Nanobody design against a DUF1330 domain-containing protein

The target was a DUF1330 domain-containing protein from Pseudomonadota.

Target sequence: MSAYVIMFRDSTHDPEGLKTYAELALRAPSAKIELVASSKLGRHRVLEGDTIEAAVILRFPEWEDALEWYESPEYQAARKHRLASGTFRAVLIEGMPAGAGE

Starting nanobody, numbered sequentially along the chain: QVQLVESGGGLVQVGGSLRLSCVVSGSTYSLYIEGWYRQAPGKRREMVADIDFFGDTDYAGSVKGRFTISRDNAKKTSYLQMNNVKPEDTGVYYCRLRGGGDYWGQGTQVTVSS

Modelled complex:
Amino acid sequence: MSAYVIMFRDSTHDPEGLKTYAELALRAPSAKIELVASSKLGRHRVLEGDTIEAAVILRFPEWEDALEWYESPEYQAARKHRLASGTFRAVLIEGMPAGAGE
Amino acid sequence: QVQLVESGGGLVQVGGSLRLSCVVSGSTYSLYIEGWYRQAPGKRREMVADIDFFGDTDYAGSVKGRFTISRDNAKKTSYLQMNNVKPEDTGVYYCRLRGGGDYWGQGTQVTVSS
């Protein structure tokens, strides 16, 4: 079953650190990742609560693929810069099966 | 094979505007950084703008406030909107994609005339 990482960025205090994060994150094993939504590459609207700066939804073929990516040494190195540079919330959610006719 | 094709270059008057496009074809990874680079005669190729998978943009100081990078994911196309162009903006503009590889387009000429 597919799995999804939903990641919100609520604020940034070190934009250069986020640039470092993005470049390092490209080194992580990402062949199985699908970027299915991005609030800044598409539209977004805050329906409730405080404003966000950005959000992404990543899809993985399996739950274990998401963990392998997140826990990889390459991603963990990038993650240190991300967490040092802003405030984020991230959750991994197991997907539901596609509809029977799909 | 990933291929990048620039278009939209040409002659533009000082203070004018031009929009460059880069169409990505072939299979790509979903996480990548797209960028625009330029090279004036006799100079090194330099970064102009890029946009990452969070949608964050970065610009060379010389183009901040005048150029805007954007992406249309449905069309697999990035854009560089060039406003208020100056003579120093003259050069060959290249699109670049980093992620699962490092790919360059063949370039499109921009010439700013007075």
């Amino acid at each position: 079953m597919s799995a999804y990482v939903i990641m919100f960025r609520d604020s940034t205090h070190d934009p250069e650190g986020l640039k470092t994060y993005a470049e390092l994150a490209l080194r992580a094993p990402s062949a199985k990742i699908e970027l299915v939504a991005s609030s800044k590459l598409g539209r977004h609207r805050v329906l409730e609560g405080d404003t966000i700066e950005a959000a992404v939804i990543l899809r993985f073929p399996e739950w274990e693929d998401a963990l392998e990516w997140y826990e990889s040494p390459e991603y963990q190195a990038a993650r240190k810069h991300r967490l040092a540079s802003g405030t984020f919330r991230a959750v991994l959610i197991e997907g539901m099966p596609a509809g029977a006719g799909e | 094979q990933v291929q990048l094709v620039e278009s939209g270059g040409g002659l533009v008057q000082v203070g004018g505007s031009l929009r460059l496009s880069c169409v990505v074809s072939g299979s790509t990874y979903s996480l990548y950084i797209e960028g625009w680079y330029r090279q004036a005669p006799g100079k090194r190729r330099e970064m102009v703008a890029d946009i990452d998978f969070f949608g964050d943009t970065d610009y060379a100081g010389s183009v901040k406030g005048r150029f805007t990078i954007s992406r249309d994911n449905a069309k697999k196309t990035s854009y560089l909107q060039m406003n208020n162009v100056k003579p120093e903006d003259t050069g060959v503009y290249y699109c670049r994609l980093r992620g699962g590889g490092d790919y360059w387009g063949q370039g499109t000429q921009v010439t700013v005339s007075s």

All structures were computed, and every statement about binding is a prediction from a modeled interface, not a measurement.

The mutant Tyr32Phe + Ile33Phe + Phe53Lys ranked worse than the starting design, which remained the parent. In the binder's CDR2, Phe53 had rested against target Tyr21, Ala22 and Ala25, and lysine left this helix for Leu35, Val56 and Ser38. In CDR1, Phe32 gained contacts, but Phe33 lost target Glu23. Removing a ring from a nonpolar surface may have outweighed the gains.

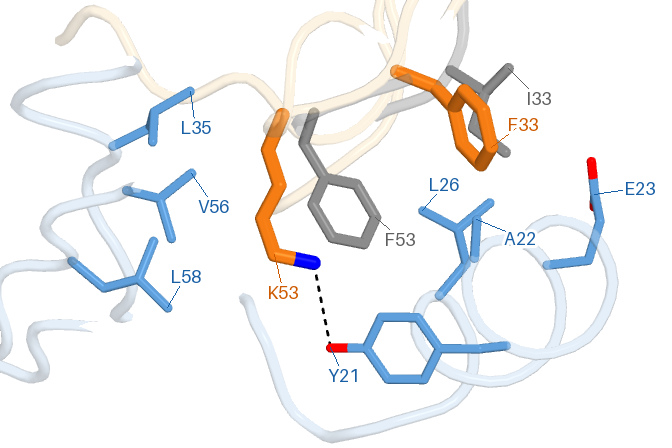
Phe53Lys and Ile33Phe near target Tyr21, Ala22 and Leu26, with old side chains gray, new ones orange and target residues blue. Each close-up shows one of several predicted models, with close polar atoms joined by dashes; some don't hold up in repeat predictions, and the text doesn't count them.

Ser30Tyr + Ile33Val was predicted to impair binding. Binder Ile33 had spanned target Ala22, Glu23 and Leu26, whereas valine, one carbon smaller, reached only Leu26. The binder's Tyr30 made little contact to compensate.

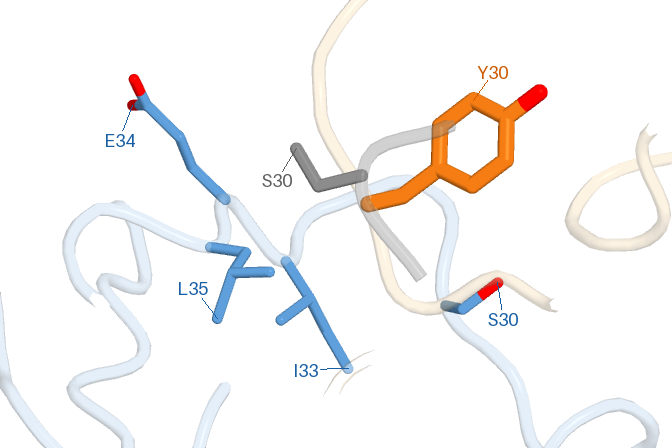
Ser30Tyr beside target Ser30, Ile33, Glu34 and Leu35.

With Leu31Arg + Ile33Val + Phe53His, predicted affinity fell sharply. Binder Leu31 had nestled against target Ile33 and Leu58, and arginine kept only the former. Valine again reached only target Leu26, while histidine traded the helix contacts for a backbone hydrogen bond with target Ser38. All three changes thinned the nonpolar packing.

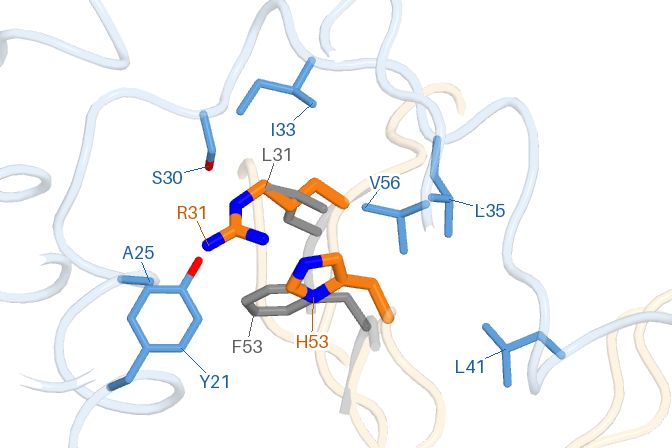
Leu31Arg and Phe53His near target Tyr21, Ala25 and Ile33.

Tyr29Asn + Phe54Leu ranked better and became the parent. Binder position 29 only grazed the target before and after. Phe54 had touched target Met7, Tyr21, Ala54, Val56 and Phe88, of which leucine retained just Tyr21. The contacts did not explain the gain.

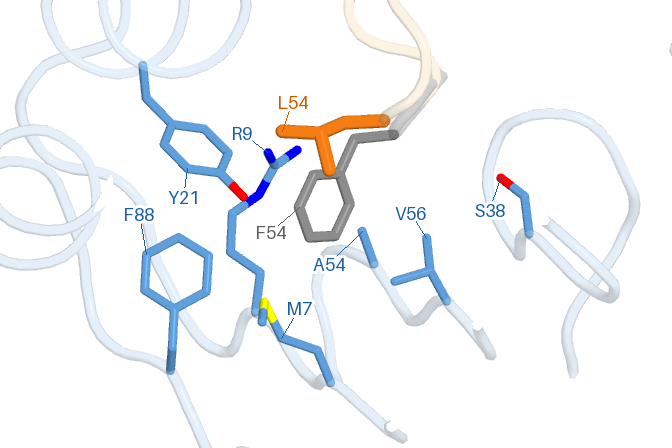
Phe54Leu among target Met7, Tyr21, Val56 and Phe88.

Leu31Arg + Ile33Val was predicted to bind much more weakly than this parent. Arginine hydrogen-bonded to the backbone of target Ala25 but lost Leu35, and valine gave up target Ala22 and Glu23. This pair was therefore costly even with binder Phe53 intact, perhaps because one hydrogen bond could not repay placing a charge among hydrophobic side chains.

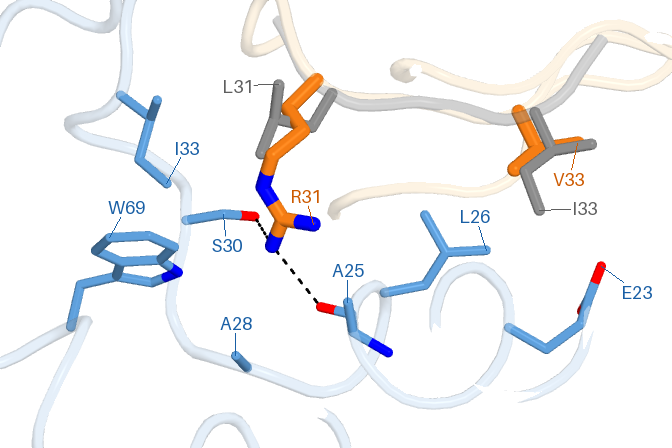
Leu31Arg and Ile33Val near target Ala25, Leu26 and Ile33.

Predicted affinity decreased for Ser30Thr + Leu31Val + Gly99Asp. Threonine's hydrogen bond went to the backbone of target Ile33, where serine's had gone to Leu35. Valine shifted from those two target residues to Ala25, Leu26 and Ser30, while Asp99 in CDR3 stayed peripheral. Binder Phe53 also lost its helix contacts, suggesting that the CDR1 changes disturbed the neighboring loop.

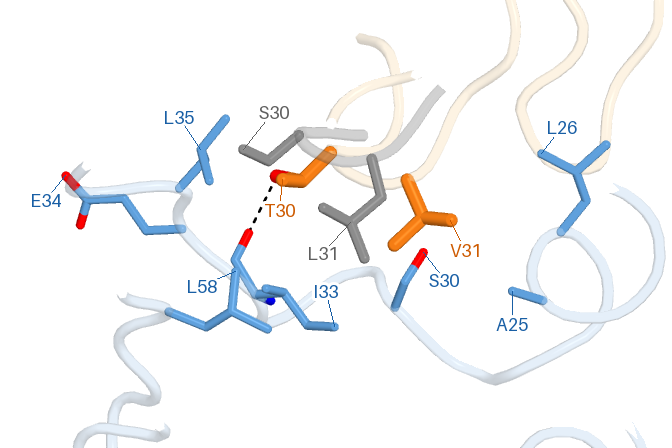
Leu31Val and Ser30Thr near target Ala25, Ile33 and Leu35.

Leu31Ile + Asp56Gly + Asp58Ile ranked far worse, and the mutant could not be placed reliably on the target. In the parent, binder Asp56 formed salt bridges with target Arg9 and Lys40, and Asp58 with Lys19. Losing both carboxylates was a plausible cause, though the new contacts were unknown.

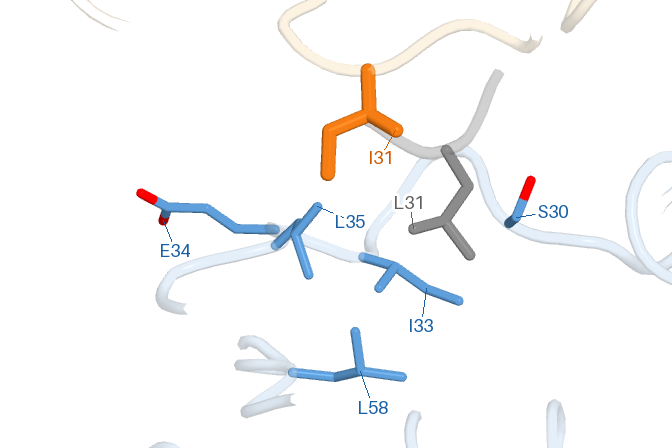
Leu31Ile, overlaid on the parent's pose, near target Ile33, Leu35 and Leu58.

Asn29Pro + Tyr32Asn + Phe53Trp was predicted to improve binding and was carried forward. Binder positions 29 and 32 remained marginal. Where phenylalanine had touched target Ala22 and Leu26, tryptophan covered Tyr21, Ala22 and Ala25 and made a backbone hydrogen bond with Ser38. The larger ring may have fitted the helix better, although its effect was not isolated.

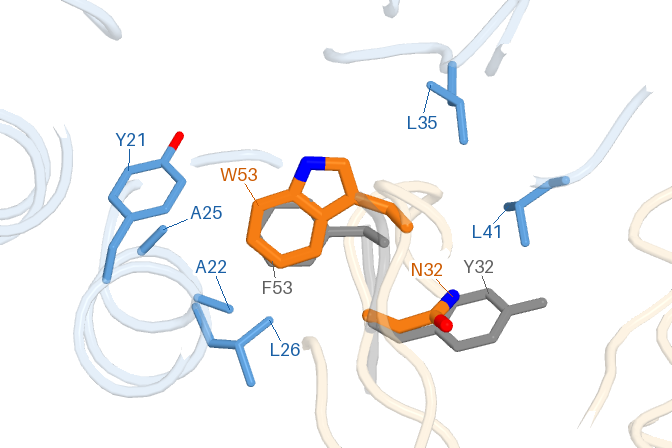
Phe53Trp and Tyr32Asn near target Tyr21, Ala22, Ala25 and Leu26.

For Asp50Trp + Asp52Ile + Arg98His, predicted affinity decreased steeply. Trp50 lay against target Lys19 without aspartate's salt bridge, and Ile52 simply kept the contact with target Ala22. In CDR3, His98 touched target Leu26 in place of arginine's salt bridge to Glu23. Binder Asp56 also lost its bridge to target Lys40, so nonpolar contact seemed a poor substitute for paired charges.

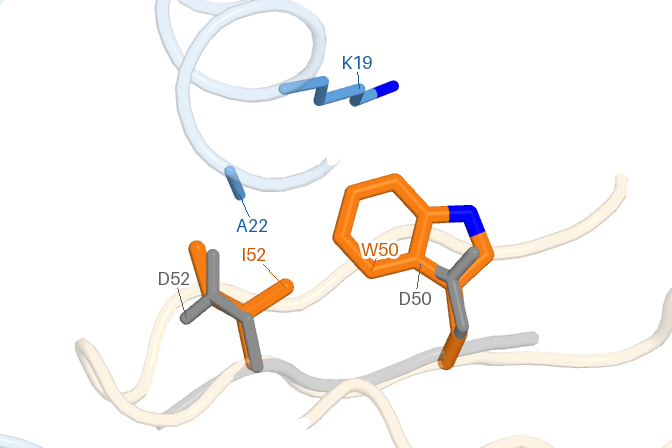
Asp52Ile and Asp50Trp beside target Lys19 and Ala22.

Gly99Thr + Gly100Arg left predicted affinity essentially unchanged, and the parent was kept. Threonine, like glycine, only brushed target Leu26, while arginine gained a contact with target Arg27. This stretch of CDR3 appeared to contribute little.

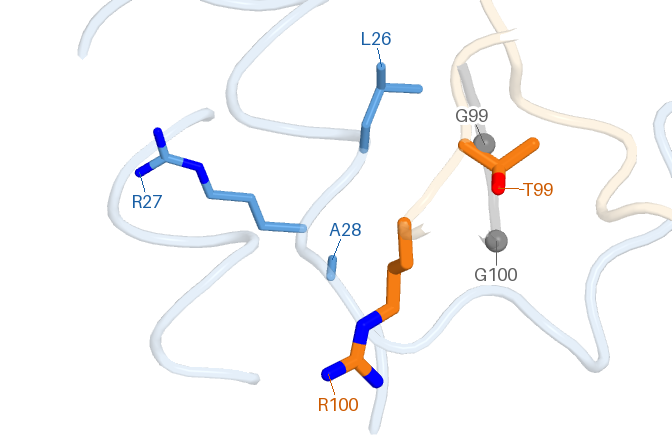
Gly100Arg and Gly99Thr near target Leu26, Arg27 and Ala28.

Ser30Arg + Ile51Arg + Asp56Leu was predicted to bind more weakly. Arg30 moved its hydrogen bonding from the backbone of target Leu35 to that of Ala31 and Ile33, and Arg51 bonded to the backbone of target Lys40. Leu56 lay against target Leu18 and Lys19, abandoning the salt bridges to Arg9 and Lys40. The new bonds apparently did not make up the loss.

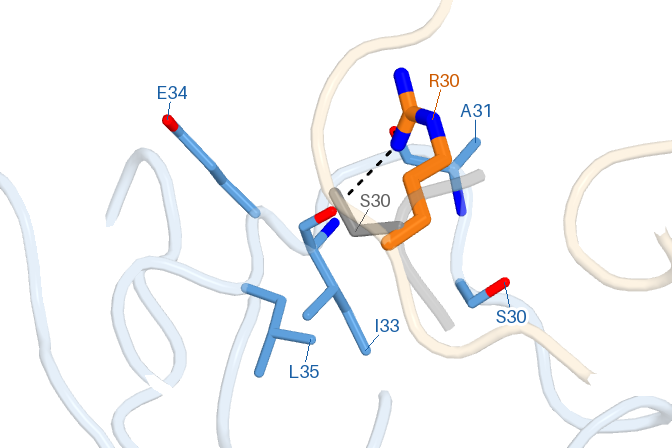
Ser30Arg near target Ala31, Ile33 and Leu35.

Leu54Val + Asp56Gln + Asp58Asn ranked far worse. Valine exchanged contact with target Val56 for a backbone hydrogen bond with Arg9. Gln56 turned to target Leu18, and Asn58 touched target Lys19. Amides can hydrogen-bond but carry no charge, which probably left the target's Arg9 and Lys40 poorly matched.

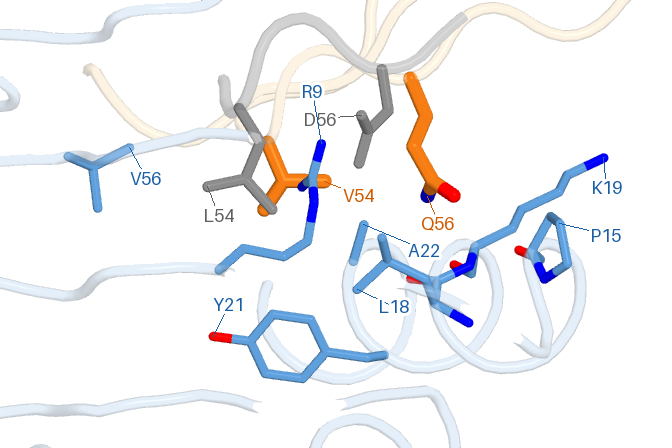
Leu54Val and Asp56Gln near target Arg9, Leu18 and Val56.

Predicted affinity also fell with Leu54Ser + Asp56Ile + Asp58Met. Serine hardly reached target Val56, which leucine had contacted. Isoleucine found target Leu18, Tyr21 and Ala22, and methionine lay along target Lys19. Once more, added hydrophobic contact did not seem to replace the salt bridges of binder Asp56.

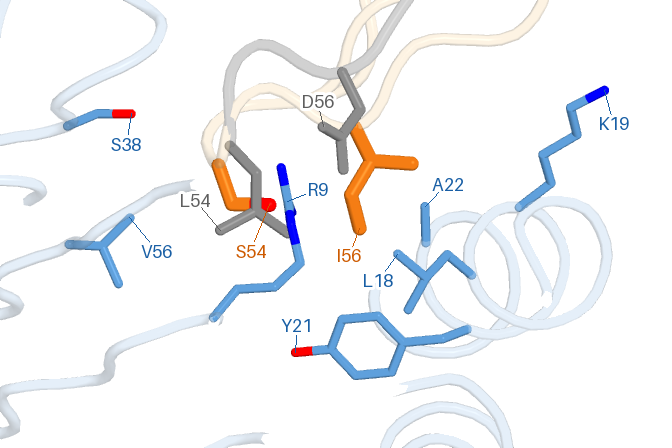
Leu54Ser and Asp56Ile near target Arg9, Leu18, Tyr21 and Val56.

Pro29Leu + Asp50Thr ranked level with the parent and was not adopted. Leucine gained a contact with target Ala31, while threonine made no lasting contact. Binder Asp50 had been attracted to target Lys19 but also sat near the negative Glu23, so its removal may have cancelled a benefit and a penalty together.

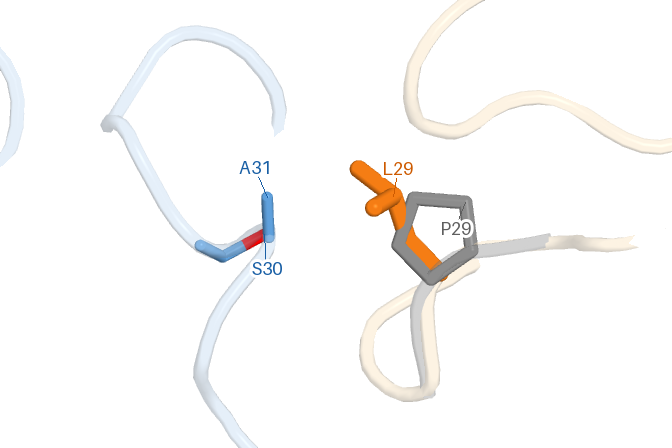
Pro29Leu beside target Ser30 and Ala31.

Leu54Pro + Arg98His made no appreciable difference to predicted affinity, so the parent stood. Proline gave up target Val56 and made a backbone hydrogen bond with Ser38. Histidine lost arginine's salt bridge, but this time hydrogen-bonded to target Glu23 as well as touching Leu26. Keeping a polar link to that glutamate may have sufficed.

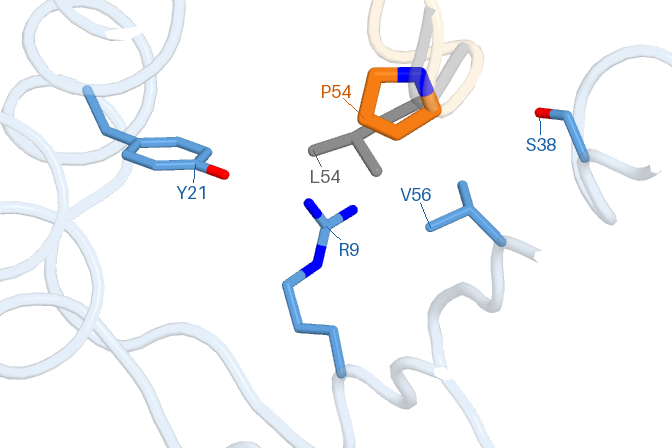
Leu54Pro near target Arg9, Tyr21, Ser38 and Val56.

Predicted affinity rose with Ser30Ala + Leu54Phe + Arg98Lys, which became the parent. Alanine stayed against target Glu34 and Leu35 without serine's hydrogen bond. The restored Phe54 reached target Met7 and Ala54 as well as Val56. Lysine kept the salt bridge to target Glu23 and avoided arginine's close approach to the positive Lys19. Fuller packing and reduced repulsion could both have helped.

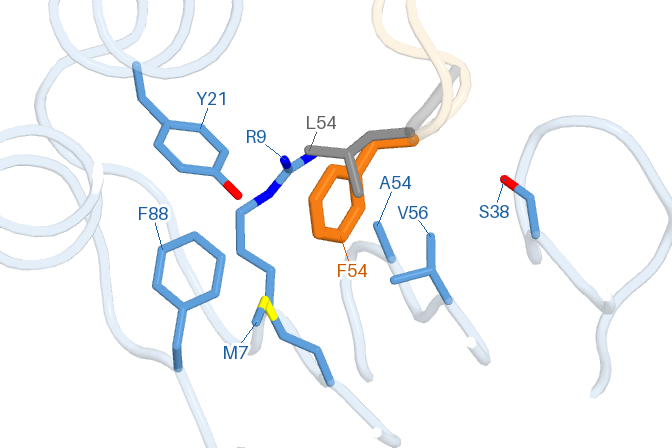
Leu54Phe among target Met7, Ala54 and Val56.

Ala30Ser + Trp53Phe + Phe54Leu was predicted to impair binding. Serine regained its hydrogen bond to target Leu35. Phe53 still covered the target helix but lost the bond with Ser38, and Leu54 left target Met7, Ala54 and Val56 for Tyr21. Since Phe54Leu had earlier appeared in a better-ranked mutant, its effect may have depended on the accompanying changes.

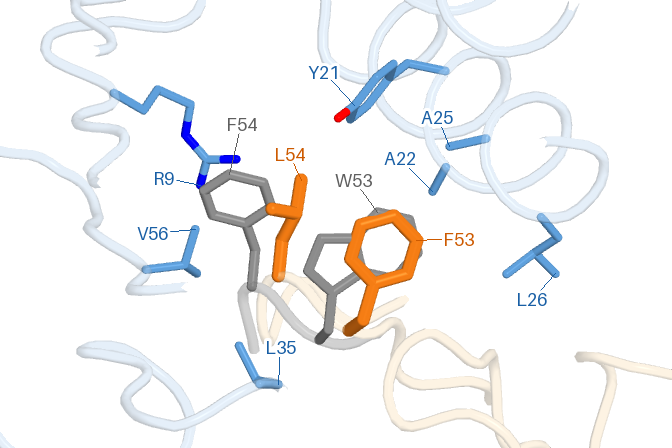
Trp53Phe and Phe54Leu near target Tyr21, Ala22, Ala25 and Val56.

Phe54Tyr + Asp56Phe + Gly99Phe was predicted to bind far more weakly. Tyrosine kept target Met7 and Val56 but lost Ala54, and Phe99 scarcely met the target. Phe56 lay against target Pro15 and Leu18, forfeiting both salt bridges, which was the likeliest cost given the earlier mutants at this position.

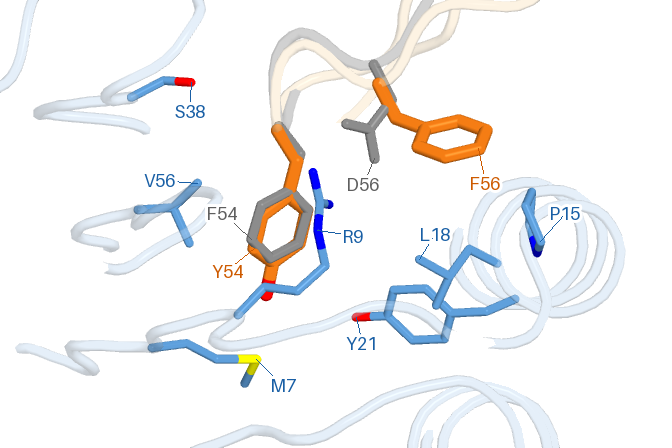
Phe54Tyr and Asp56Phe near target Met7, Arg9, Pro15 and Leu18.

Leu31Trp + Lys98Tyr caused a large fall in predicted affinity. Tryptophan extended leucine's contact with target Ile33 to Leu26, Ser30, Leu58 and Trp69, but binder Ala30 and Ile33 each lost a contact. Tyrosine touched target Leu26 and left Glu23 without its salt bridge. Crowding, the unpaired charge or both could have been responsible.

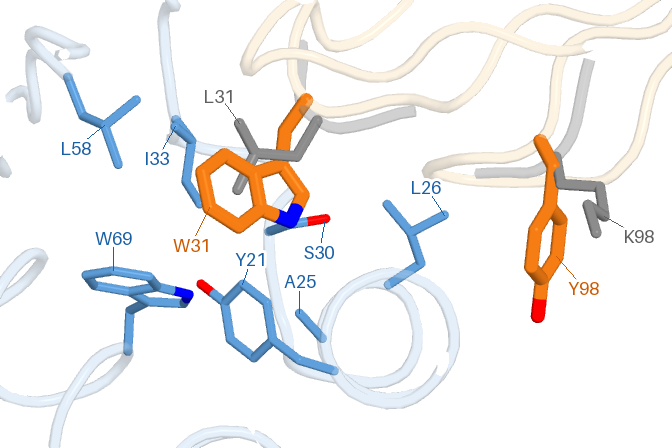
Leu31Trp and Lys98Tyr near target Leu26, Ile33, Leu58 and Trp69.

The best design overall differed from the start by Tyr29Pro + Ser30Ala + Tyr32Asn + Phe53Trp + Arg98Lys. It ranked far better than the start, and its interface was modeled with confidence.

Final nanobody: QVQLVESGGGLVQVGGSLRLSCVVSGSTPALNIEGWYRQAPGKRREMVADIDWFGDTDYAGSVKGRFTISRDNAKKTSYLQMNNVKPEDTGVYYCRLKGGGDYWGQGTQVTVSS

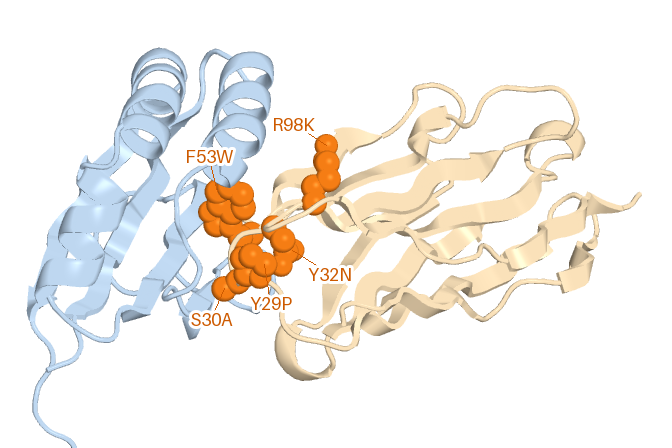
The final complex, with the target pale blue, the binder pale orange and side chains that differ from the start as orange spheres.

The predictions favored a nonpolar center flanked by matched charges, although changes always came in groups and no single residue's contribution was established. The center called for a large aromatic at binder position 53, preferably tryptophan, against target Tyr21, Ala22 and Ala25. Phe54 covered target Met7, Ala54 and Val56, though leucine and proline were tolerated in some backgrounds. In CDR1, the preference was for a small residue at 30, leucine at 31 against target Ile33, and isoleucine at 33 against target Ala22, Glu23 and Leu26. Binder Ile51 and framework Arg71 added contact with target Leu41.

Among the charges, the predictions favored binder Asp56 facing target Arg9 and Lys40, and lysine or another hydrogen-bond donor at 98 facing target Glu23. Binder Asp58 paired with target Lys19, but was only ever changed together with Asp56. Binder positions 29, 99 and 100 appeared permissive. The changes to avoid were replacing binder Leu31, Ile33 or Asp56, since every mutant that did so ranked worse, and trading salt bridges for hydrophobic bulk.